# Editing a minibinder against a heavy metal-binding domain

A glycine, with no side chain to shield its backbone, lies between short strands and beside a helix at this binding site. The target is a heavy metal-binding domain-containing protein from Acidithiobacillus thiooxidans, possibly just one domain of it.

Target sequence: MQAIGVETSTADIDPGFITRVISVLNKNVYGDQDQELQMSHTLLQLQQKAAEEGAECITGIRFMVVPSHDHPGVMLMAAYGTISLH

Starting 64-residue minibinder: MEIVLTMDINFKTGDIKLEIKEKNSDERFKAEVKTPKEDIERKAEEVLVELYREFREREAEEEQ

Predicted complex (target, then binder):
Amino acid sequence: MQAIGVETSTADIDPGFITRVISVLNKNVYGDQDQELQMSHTLLQLQQKAAEEGAECITGIRFMVVPSHDHPGVMLMAAYGTISLH
Amino acid sequence: MEIVLTMDINFKTGDIKLEIKEKNSDERFKAEVKTPKEDIERKAEEVLVELYREFREREAEEEQ
Repeated sequence: MQAIGVETSTADIDPGFITRVISVLNKNVYGDQDQELQMSHTLLQLQQKAAEEGAECITGIRFMVVPSHDHPGVMLMAAYGTISLH
Repeated sequence: MEIVLTMDINFKTGDIKLEIKEKNSDERFKAEVKTPKEDIERKAEEVLVELYREFREREAEEEQ
């Protein structure tokens, strides 16, 4: 007597845990504001994006500086993190 | 001088964790805060600003 269906059902029952990386790009020019204010504004955008996607948490939040596509020679602040949708 | 900042936010529990360190240093500035769910976005921003300011002030003192 084998319980093959039970093991398959158990494996199929736990597919709901999803993680993925999200990112945002702050439209304010890097260096125009105090660094902590710029980080705070960028963090707010990242949190709002996480909330729009229904995230339970966001981990490993990092900040970085990237070049602007629209304005050569201008740098922008970006943030990214890993969201969990469990 | 290069800084590593790591932050975790749990929207369900209201837990916020933040750590700041220099890349080449074992010294870390940490904060762990729990806040009501309705305040978590504002509190996360507040914790970030406050701990980052403390870190910069500590660095300025050490350079003297």

The structures here are modelled, so every effect on binding is a prediction.

The binder's first strand and the following loop pair with the target's backbone between Glu56 and Ile61, passing that glycine, Gly60. The binder's helix rests against the target's helix. Edits are always to the binder, and they carry forward only when a round improves on the best design so far.

## Round 1

What is the expected effect of changing isoleucine 9 to leucine, glutamate 45 to serine and leucine 48 to methionine?

Prediction: Little effect on binding. Leu9 still meets target Gln47 and Ile61, and Met48 still covers target Met39, Leu43 and Phe63, suggesting that similar hydrophobic side chains can serve. The short Ser45 loses target Leu44, which binder Glu41 picks up.

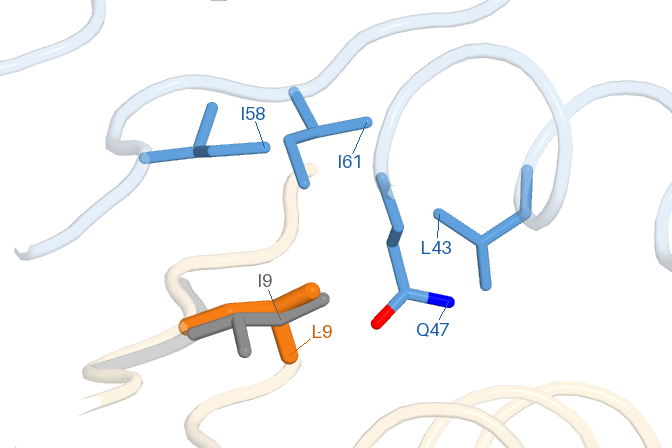
Isoleucine 9 to leucine, old side chain gray and new orange, with target Leu43, Gln47, Ile58 and Ile61 in blue. Only one of the repeated predictions is pictured each time, with dashes for its possible hydrogen bonds; a bond that most other predictions lack is treated as absent in the text.

## Round 2

True or false: changing threonine 6 to asparagine and tyrosine 52 to tryptophan leaves binding about equal?

Prediction: False; the variant is predicted to bind better, and both edits stay. Thr6 only grazes the target, whereas Asn6 hydrogen-bonds to target Arg62. On the helix, Trp52 keeps the hydrogen bond to target Gln35 and offers target Met39 a broader ring. Either edit could explain the gain.

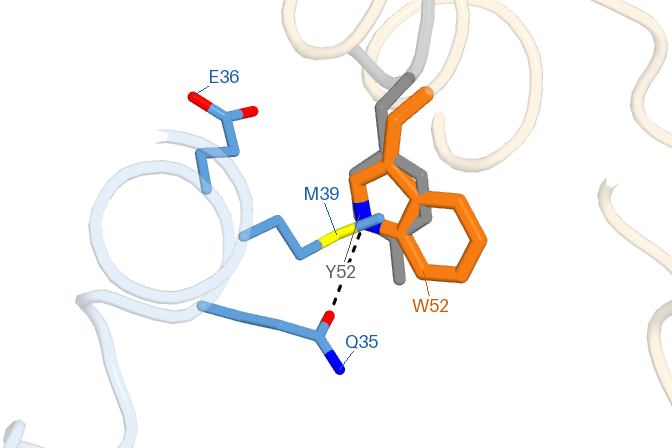
Tyrosine 52 to tryptophan, with target Gln35, Glu36 and Met39.

## Round 3

How does affinity respond to changing lysine 17 to arginine and serine 25 to glycine?

Prediction: Computed affinity holds about steady. These positions, in the second strand and a loop, have no lasting contact with the target before or after.

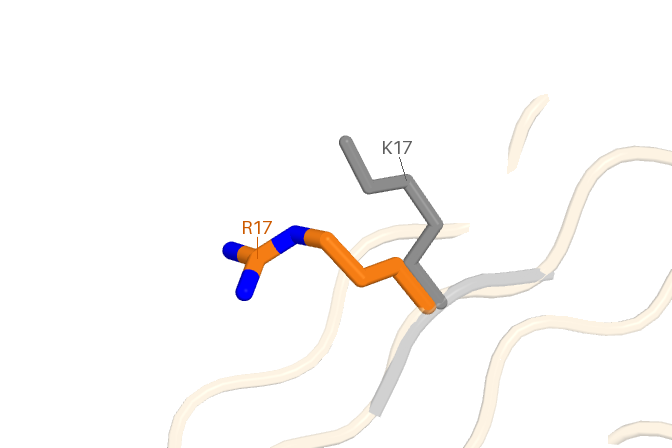
Lysine 17 to arginine, with no target residue near enough to draw.

## Round 4

Does changing glutamate 2 to arginine, isoleucine 40 to valine, glutamate 41 to isoleucine and arginine 56 to lysine help, hurt or do neither?

Prediction: It helps, and all four edits stay. Ile41 keeps glutamate's packing and backbone hydrogen bond with target Gln47, perhaps benefiting from the removal of a charge there. Arg2 lies off the interface, Val40 still only brushes target Gln47, and Lys56 loses a hydrogen bond to target Gln35. The contacts alone do not explain the gain.

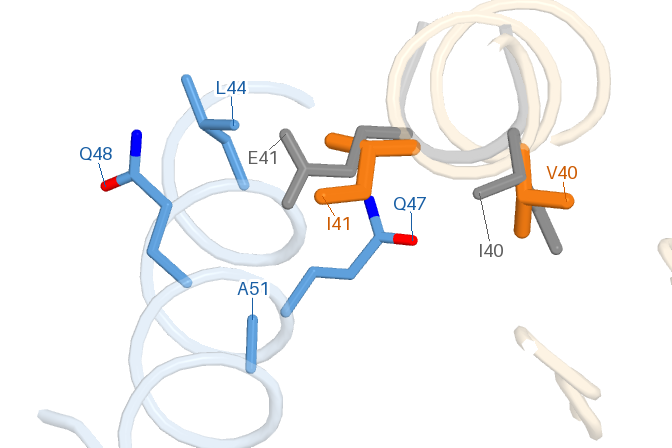
Glutamate 41 to isoleucine and isoleucine 40 to valine, with target Leu44, Gln47, Gln48 and Ala51.

## Round 5

In brief, what is the effect of changing methionine 7 to isoleucine and isoleucine 41 to leucine?

Prediction: Strongly negative. Met7 reaches from the strand to target Leu43. Ile7 touches target Phe63 instead and loses the backbone hydrogen bond to target Ile61. Leu41 keeps its contacts and adds target Leu44, so the shorter, branched side chain at 7 is the likelier cause.

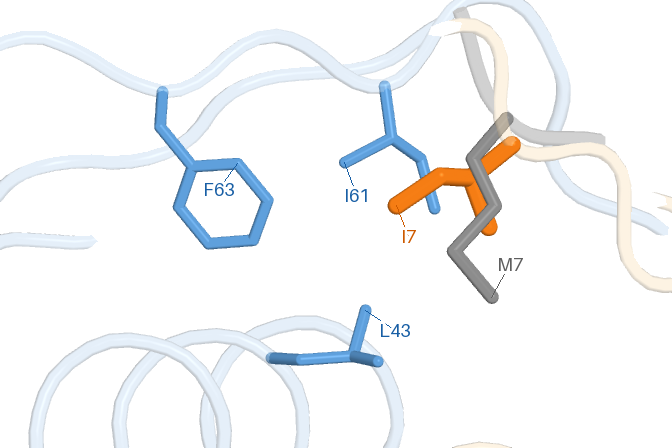
Methionine 7 to isoleucine, with target Leu43, Ile61 and Phe63.

## Round 6

Is binding tighter or looser after changing isoleucine 9 to glutamate, asparagine 10 to glycine and glutamate 45 to proline?

Prediction: Far looser as modelled, with no reliable bound arrangement. The original residues rest on target Ile61, Cys57 and Leu44, respectively. A charge in a hydrophobic spot, a flexible glycine in the strand and a proline in the helix could each be disruptive.

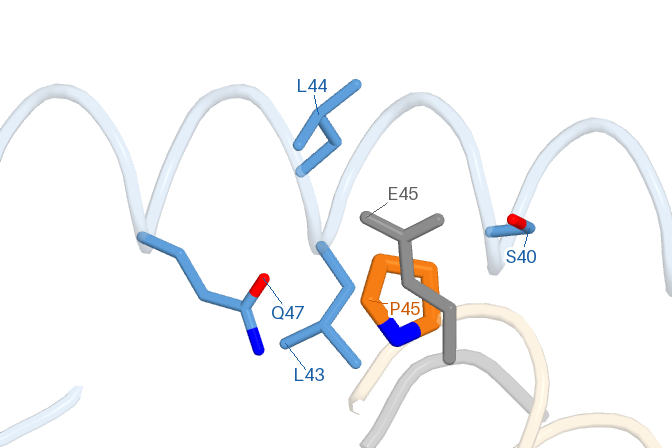
Glutamate 45 to proline, with target Ser40, Leu43, Leu44 and Gln47.

## Round 7

What should we expect from changing leucine 5 to isoleucine, aspartate 8 to asparagine, isoleucine 41 to leucine and glutamate 61 to alanine?

Prediction: Binding is expected to diminish. Ile5 stays on target Phe63 but loses a backbone hydrogen bond to target Arg62, a possible cause, although binder Glu45 gains a bond to target Ser40. Asn8 and Leu41 preserve their predecessors' contacts, and binder Ala61 is off the interface.

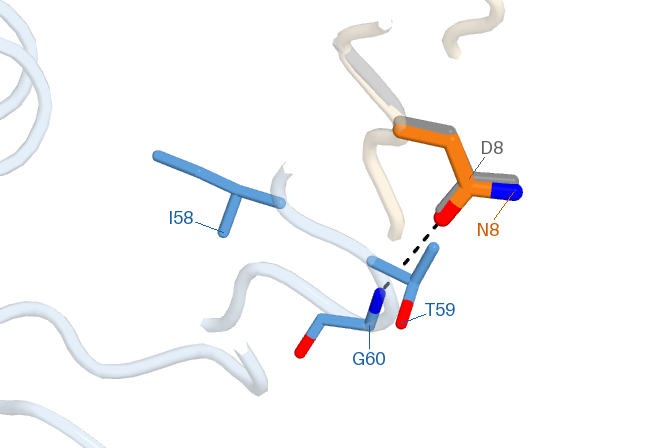
Aspartate 8 to asparagine, with target Ile58, Thr59 and Gly60.

## Round 8

True or false: binding is about equal after changing asparagine 6 to serine, aspartate 8 to glutamate, lysine 12 to methionine and leucine 48 to threonine?

Prediction: False; predicted binding is far worse, and the binder's placement becomes uncertain. Small, polar threonine probably cannot replace Leu48 against target Met39, Leu43 and Phe63. The other edits line the paired edge, where lengthening Asp8 could upset its hydrogen bond to target Gly60.

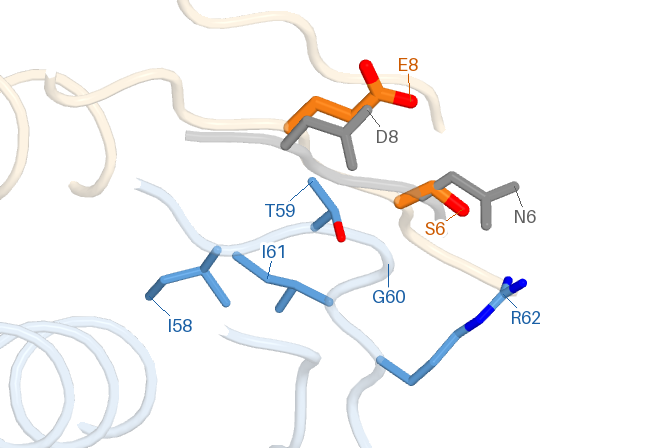
Aspartate 8 to glutamate and asparagine 6 to serine, overlaid on the earlier design's pose, with target Ile58 through Arg62.

## Round 9

What happens to affinity on changing leucine 5 to isoleucine, methionine 7 to valine, phenylalanine 11 to valine and isoleucine 41 to valine?

Prediction: Computed affinity falls sharply, and no dependable complex emerges. Valine may be too short to replace either Met7 against target Leu43 or the loop's Phe11 against target Gln47, Ala50 and Ile58, though no edit is isolated.

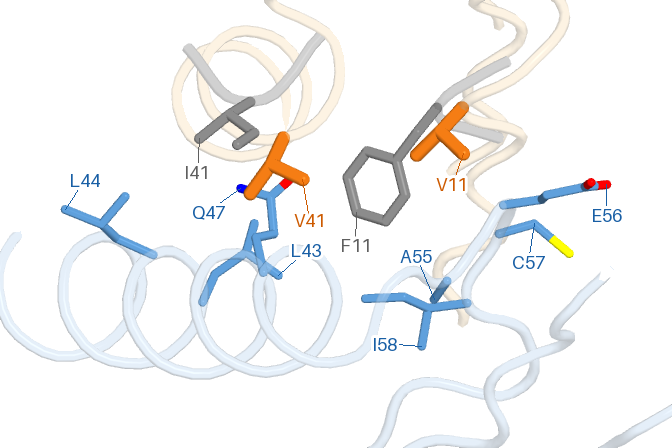
Phenylalanine 11 to valine and isoleucine 41 to valine, overlaid on the earlier design's pose, with target residues including Leu44, Gln47 and Ile58.

## Round 10

How would you rate leucine 48 to alanine with arginine 53 to glutamate: helpful, harmful or neutral?

Prediction: Very harmful, leaving no trustworthy fit. Alanine removes most of the side chain covering the target's hydrophobic patch. Glutamate puts a like charge where Arg53 forms a salt bridge with target Glu36. Both plausibly contribute.

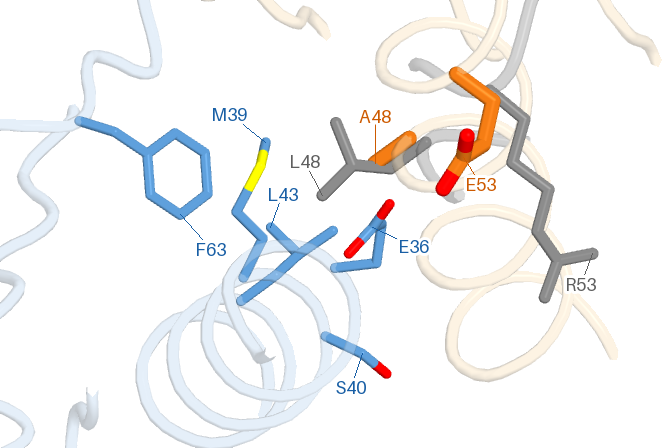
Leucine 48 to alanine and arginine 53 to glutamate, with target Glu36, Met39, Ser40, Leu43 and Phe63.

## Round 11

What is the effect of changing glutamate 22 to isoleucine, lysine 34 to arginine and glutamate 45 to glutamine?

Prediction: Positive, and all three edits stay. Gln45 remains against target Leu44 and adds hydrogen bonding to target Ser40, including its backbone. An amide can donate hydrogen bonds where a carboxylate cannot, which may explain the gain. Ile22 and Arg34 lie off the interface but could affect the binder's own sheet.

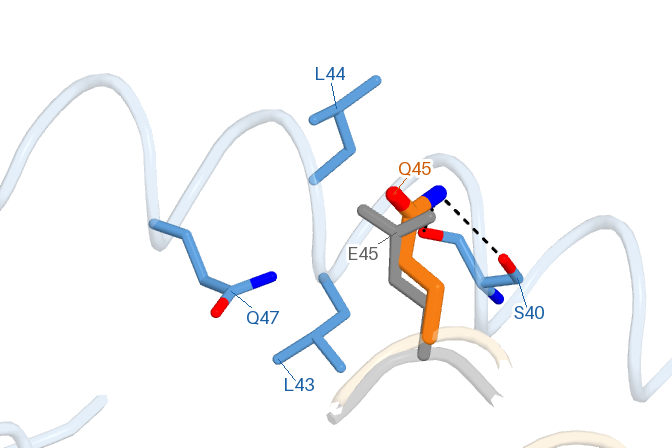
Glutamate 45 to glutamine, with target Ser40, Leu43, Leu44 and Gln47.

## Round 12

Does binding tighten or loosen on changing methionine 7 to leucine, isoleucine 41 to phenylalanine, glutamine 45 to glutamate and lysine 56 to glutamate?

Prediction: It is expected to loosen greatly. Leu7 still reaches target Leu43 but loses backbone pairing with target Gly60. Glu45 gives up hydrogen bonding to target Ser40, and Glu56 sits near the like charge of target Glu36. Phe41 touches more of the target's helix, apparently without compensating.

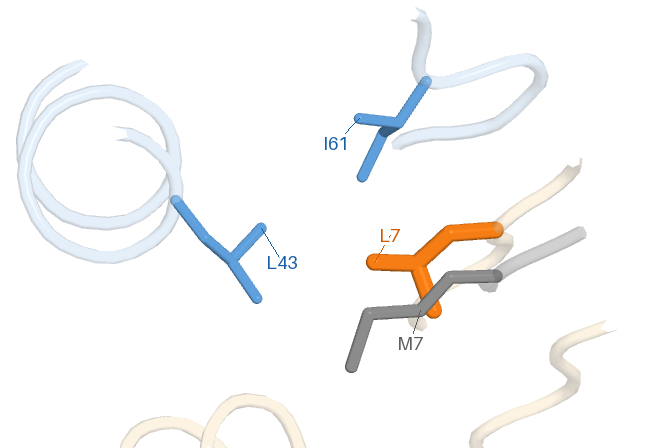
Methionine 7 to leucine, with target Leu43 and Ile61.

## Round 13

What is the expected effect of changing phenylalanine 11 to tyrosine, isoleucine 41 to valine and alanine 44 to glutamine?

Prediction: Essentially none. Tyr11 keeps a ring against target Gln47 and Ile58 but leaves target Ala50 and Cys57. Val41 loses the backbone hydrogen bond to target Gln47, and binder Gln45 trades some bonding to target Ser40 for packing. Gln44 settles against target Leu43, perhaps offsetting the losses.

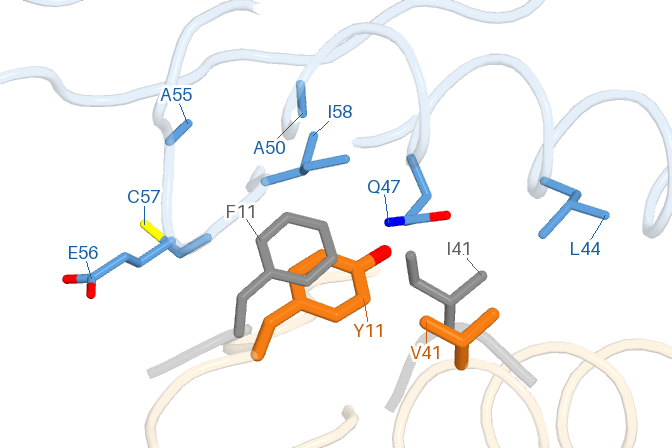
Phenylalanine 11 to tyrosine and isoleucine 41 to valine, with target residues including Gln47, Ala50 and Ile58.

## Round 14

True or false: changing lysine 21 to arginine and glutamate 54 to arginine leaves binding about equal?

Prediction: True, about equal as modelled. Neither position engages the target before or after, which is probably why even a charge reversal is tolerated.

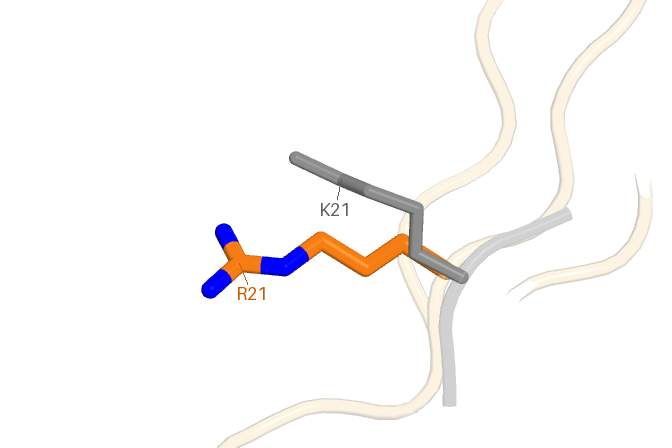
Lysine 21 to arginine, with no target residue near enough to draw.

## Round 15

How does affinity respond to changing leucine 5 to glutamate, glutamine 45 to lysine, leucine 48 to valine and arginine 53 to asparagine?

Prediction: Computed affinity falls steeply, and the binder cannot be placed reliably. Leu5 and Leu48 both cover target Phe63, so charging one and shortening the other probably spoils that packing. The side chains bonded to target Ser40 and Glu36 are replaced too.

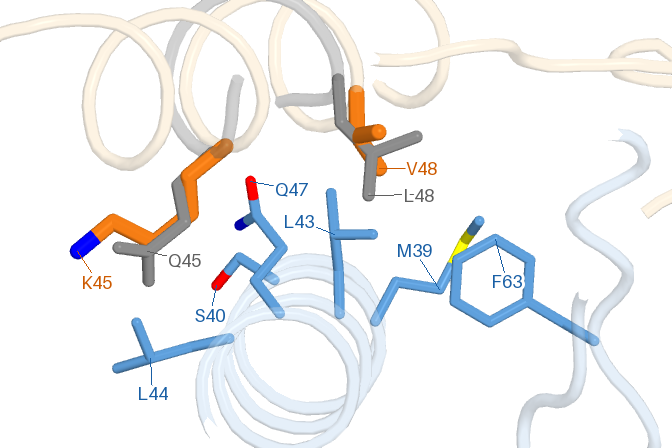
Leucine 48 to valine and glutamine 45 to lysine, with target residues including Met39, Ser40, Leu43 and Phe63.

## Round 16

Does changing proline 36 to serine, isoleucine 41 to glutamate, valine 49 to isoleucine and tryptophan 52 to tyrosine help, hurt or do neither?

Prediction: It hurts. The contacts do not show why: Ser36 is off the interface, Glu41 keeps target Gln47, Ile49 adds target Ser40, and Tyr52 hydrogen-bonds to target Gln35. Two edits undo changes from rounds 2 and 4, hinting that the more hydrophobic Ile41 or Trp52 matters.

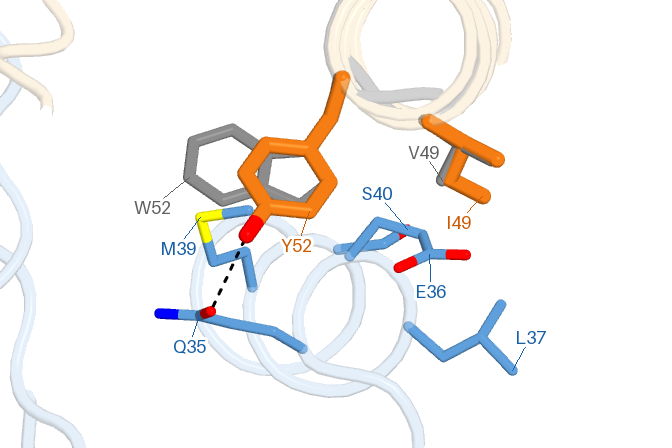
Tryptophan 52 to tyrosine and valine 49 to isoleucine, with target Gln35, Glu36, Leu37, Met39 and Ser40.

## Round 17

Briefly, what is the effect of changing isoleucine 9 to leucine and leucine 48 to phenylalanine?

Prediction: Strongly negative. Phe48 meets target Ser40 in place of Phe63, Leu9 loses target Ile61, and binder Phe11 leaves target Gln47. Since Leu9 is tolerated alongside Met48 in round 1, the rigid ring at 48 is the likelier problem.

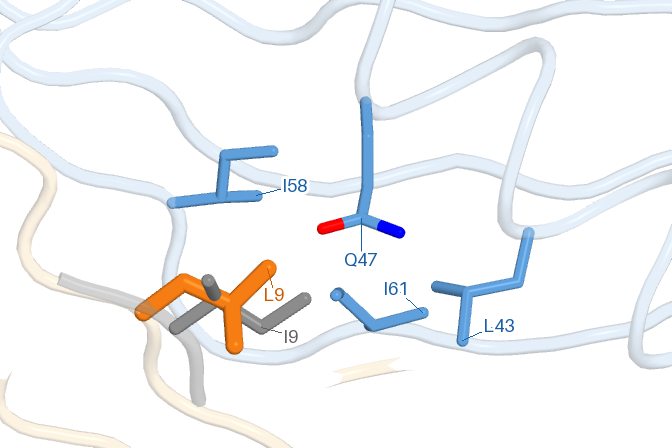
Isoleucine 9 to leucine, with target Leu43, Gln47, Ile58 and Ile61.

## Round 18

Is binding tighter or looser after changing phenylalanine 11 to tyrosine, lysine 12 to glutamate and alanine 44 to tyrosine?

Prediction: Far looser as modelled, with no convincing complex. Tyr11 is tolerated in round 13, so suspicion falls on the others. A ring may not fit where Ala44 skims target Leu43 and Gln47. Lys12 pairs through its backbone with target Glu56, which might repel a glutamate.

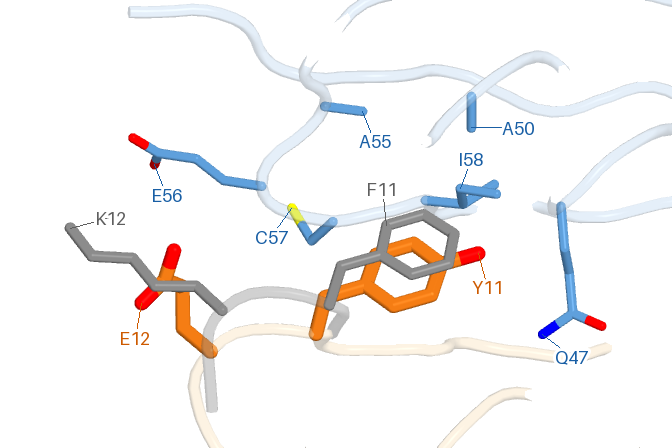
Phenylalanine 11 to tyrosine and lysine 12 to glutamate, with target residues including Gln47, Glu56 and Ile58.

## Round 19

What should we expect from changing isoleucine 9 to valine, phenylalanine 11 to leucine and alanine 44 to tryptophan?

Prediction: Binding is expected to diminish greatly, and the bound arrangement is unresolved. Smaller residues at 9 and 11 probably thin the packing around target Gln47, while tryptophan at 44 may crowd the target's helix.

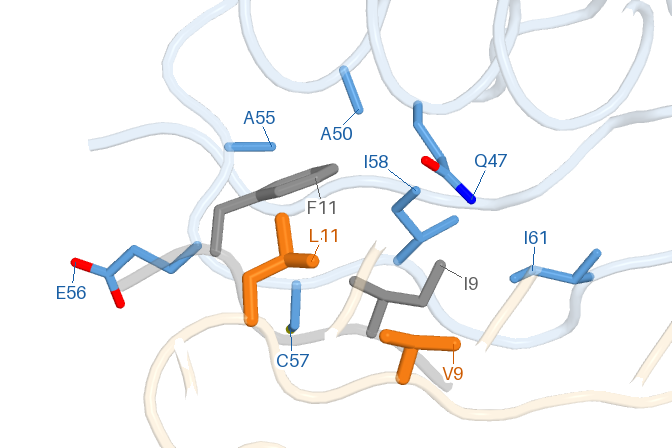
Phenylalanine 11 to leucine and isoleucine 9 to valine, with target residues including Gln47, Ala50, Ile58 and Ile61.

## What the predictions favor

The best design overall comes from round 11 and also carries the edits of rounds 2 and 4. It is predicted to bind far better than the start, with a confidently modelled interface.

Final sequence: MRIVLNMDINFKTGDIKLEIKIKNSDERFKAEVRTPKEDVIRKAQEVLVELWREFKEREAEEEQ

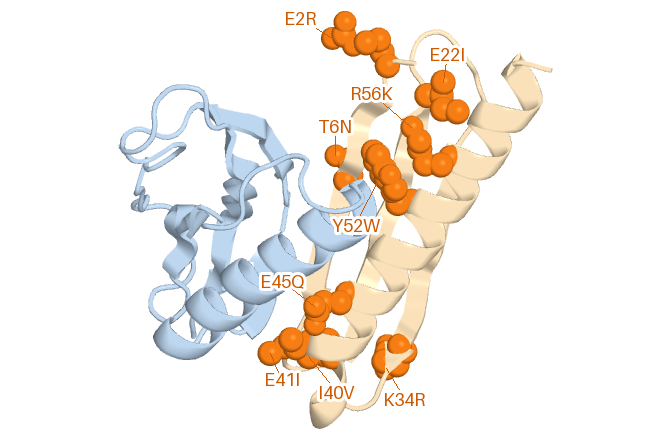
The final complex, target pale blue and binder pale orange, with side chains that differ from the start as orange spheres.

Because every round combines edits, preferences at single positions are inferences. The predictions favor a binder strand and loop paired with the target's backbone from Glu56 to Ile61, presenting leucine at 5, unbranched methionine at 7, isoleucine or possibly leucine at 9, and an aromatic ring at 11. Between these, binder Asn6 and Asp8 supply hydrogen bonds to target Arg62 and Gly60.

On the binder's helix, they favor leucine or flexible methionine at 48 over target Met39, Leu43 and Phe63. Around it, they favor Ile41 against target Gln47, the amide of Gln45 by target Ser40, Trp52 on target Met39, and a positive Arg53 opposite target Glu36.

They disfavor variants with branched residues at binder position 7, small or aromatic residues at 48, large rings at 44, or leucine or phenylalanine at 41. They also argue against glycine in the pairing strand, proline in the helix, and new negative charges on the hydrophobic face or near target Glu36 and Glu56.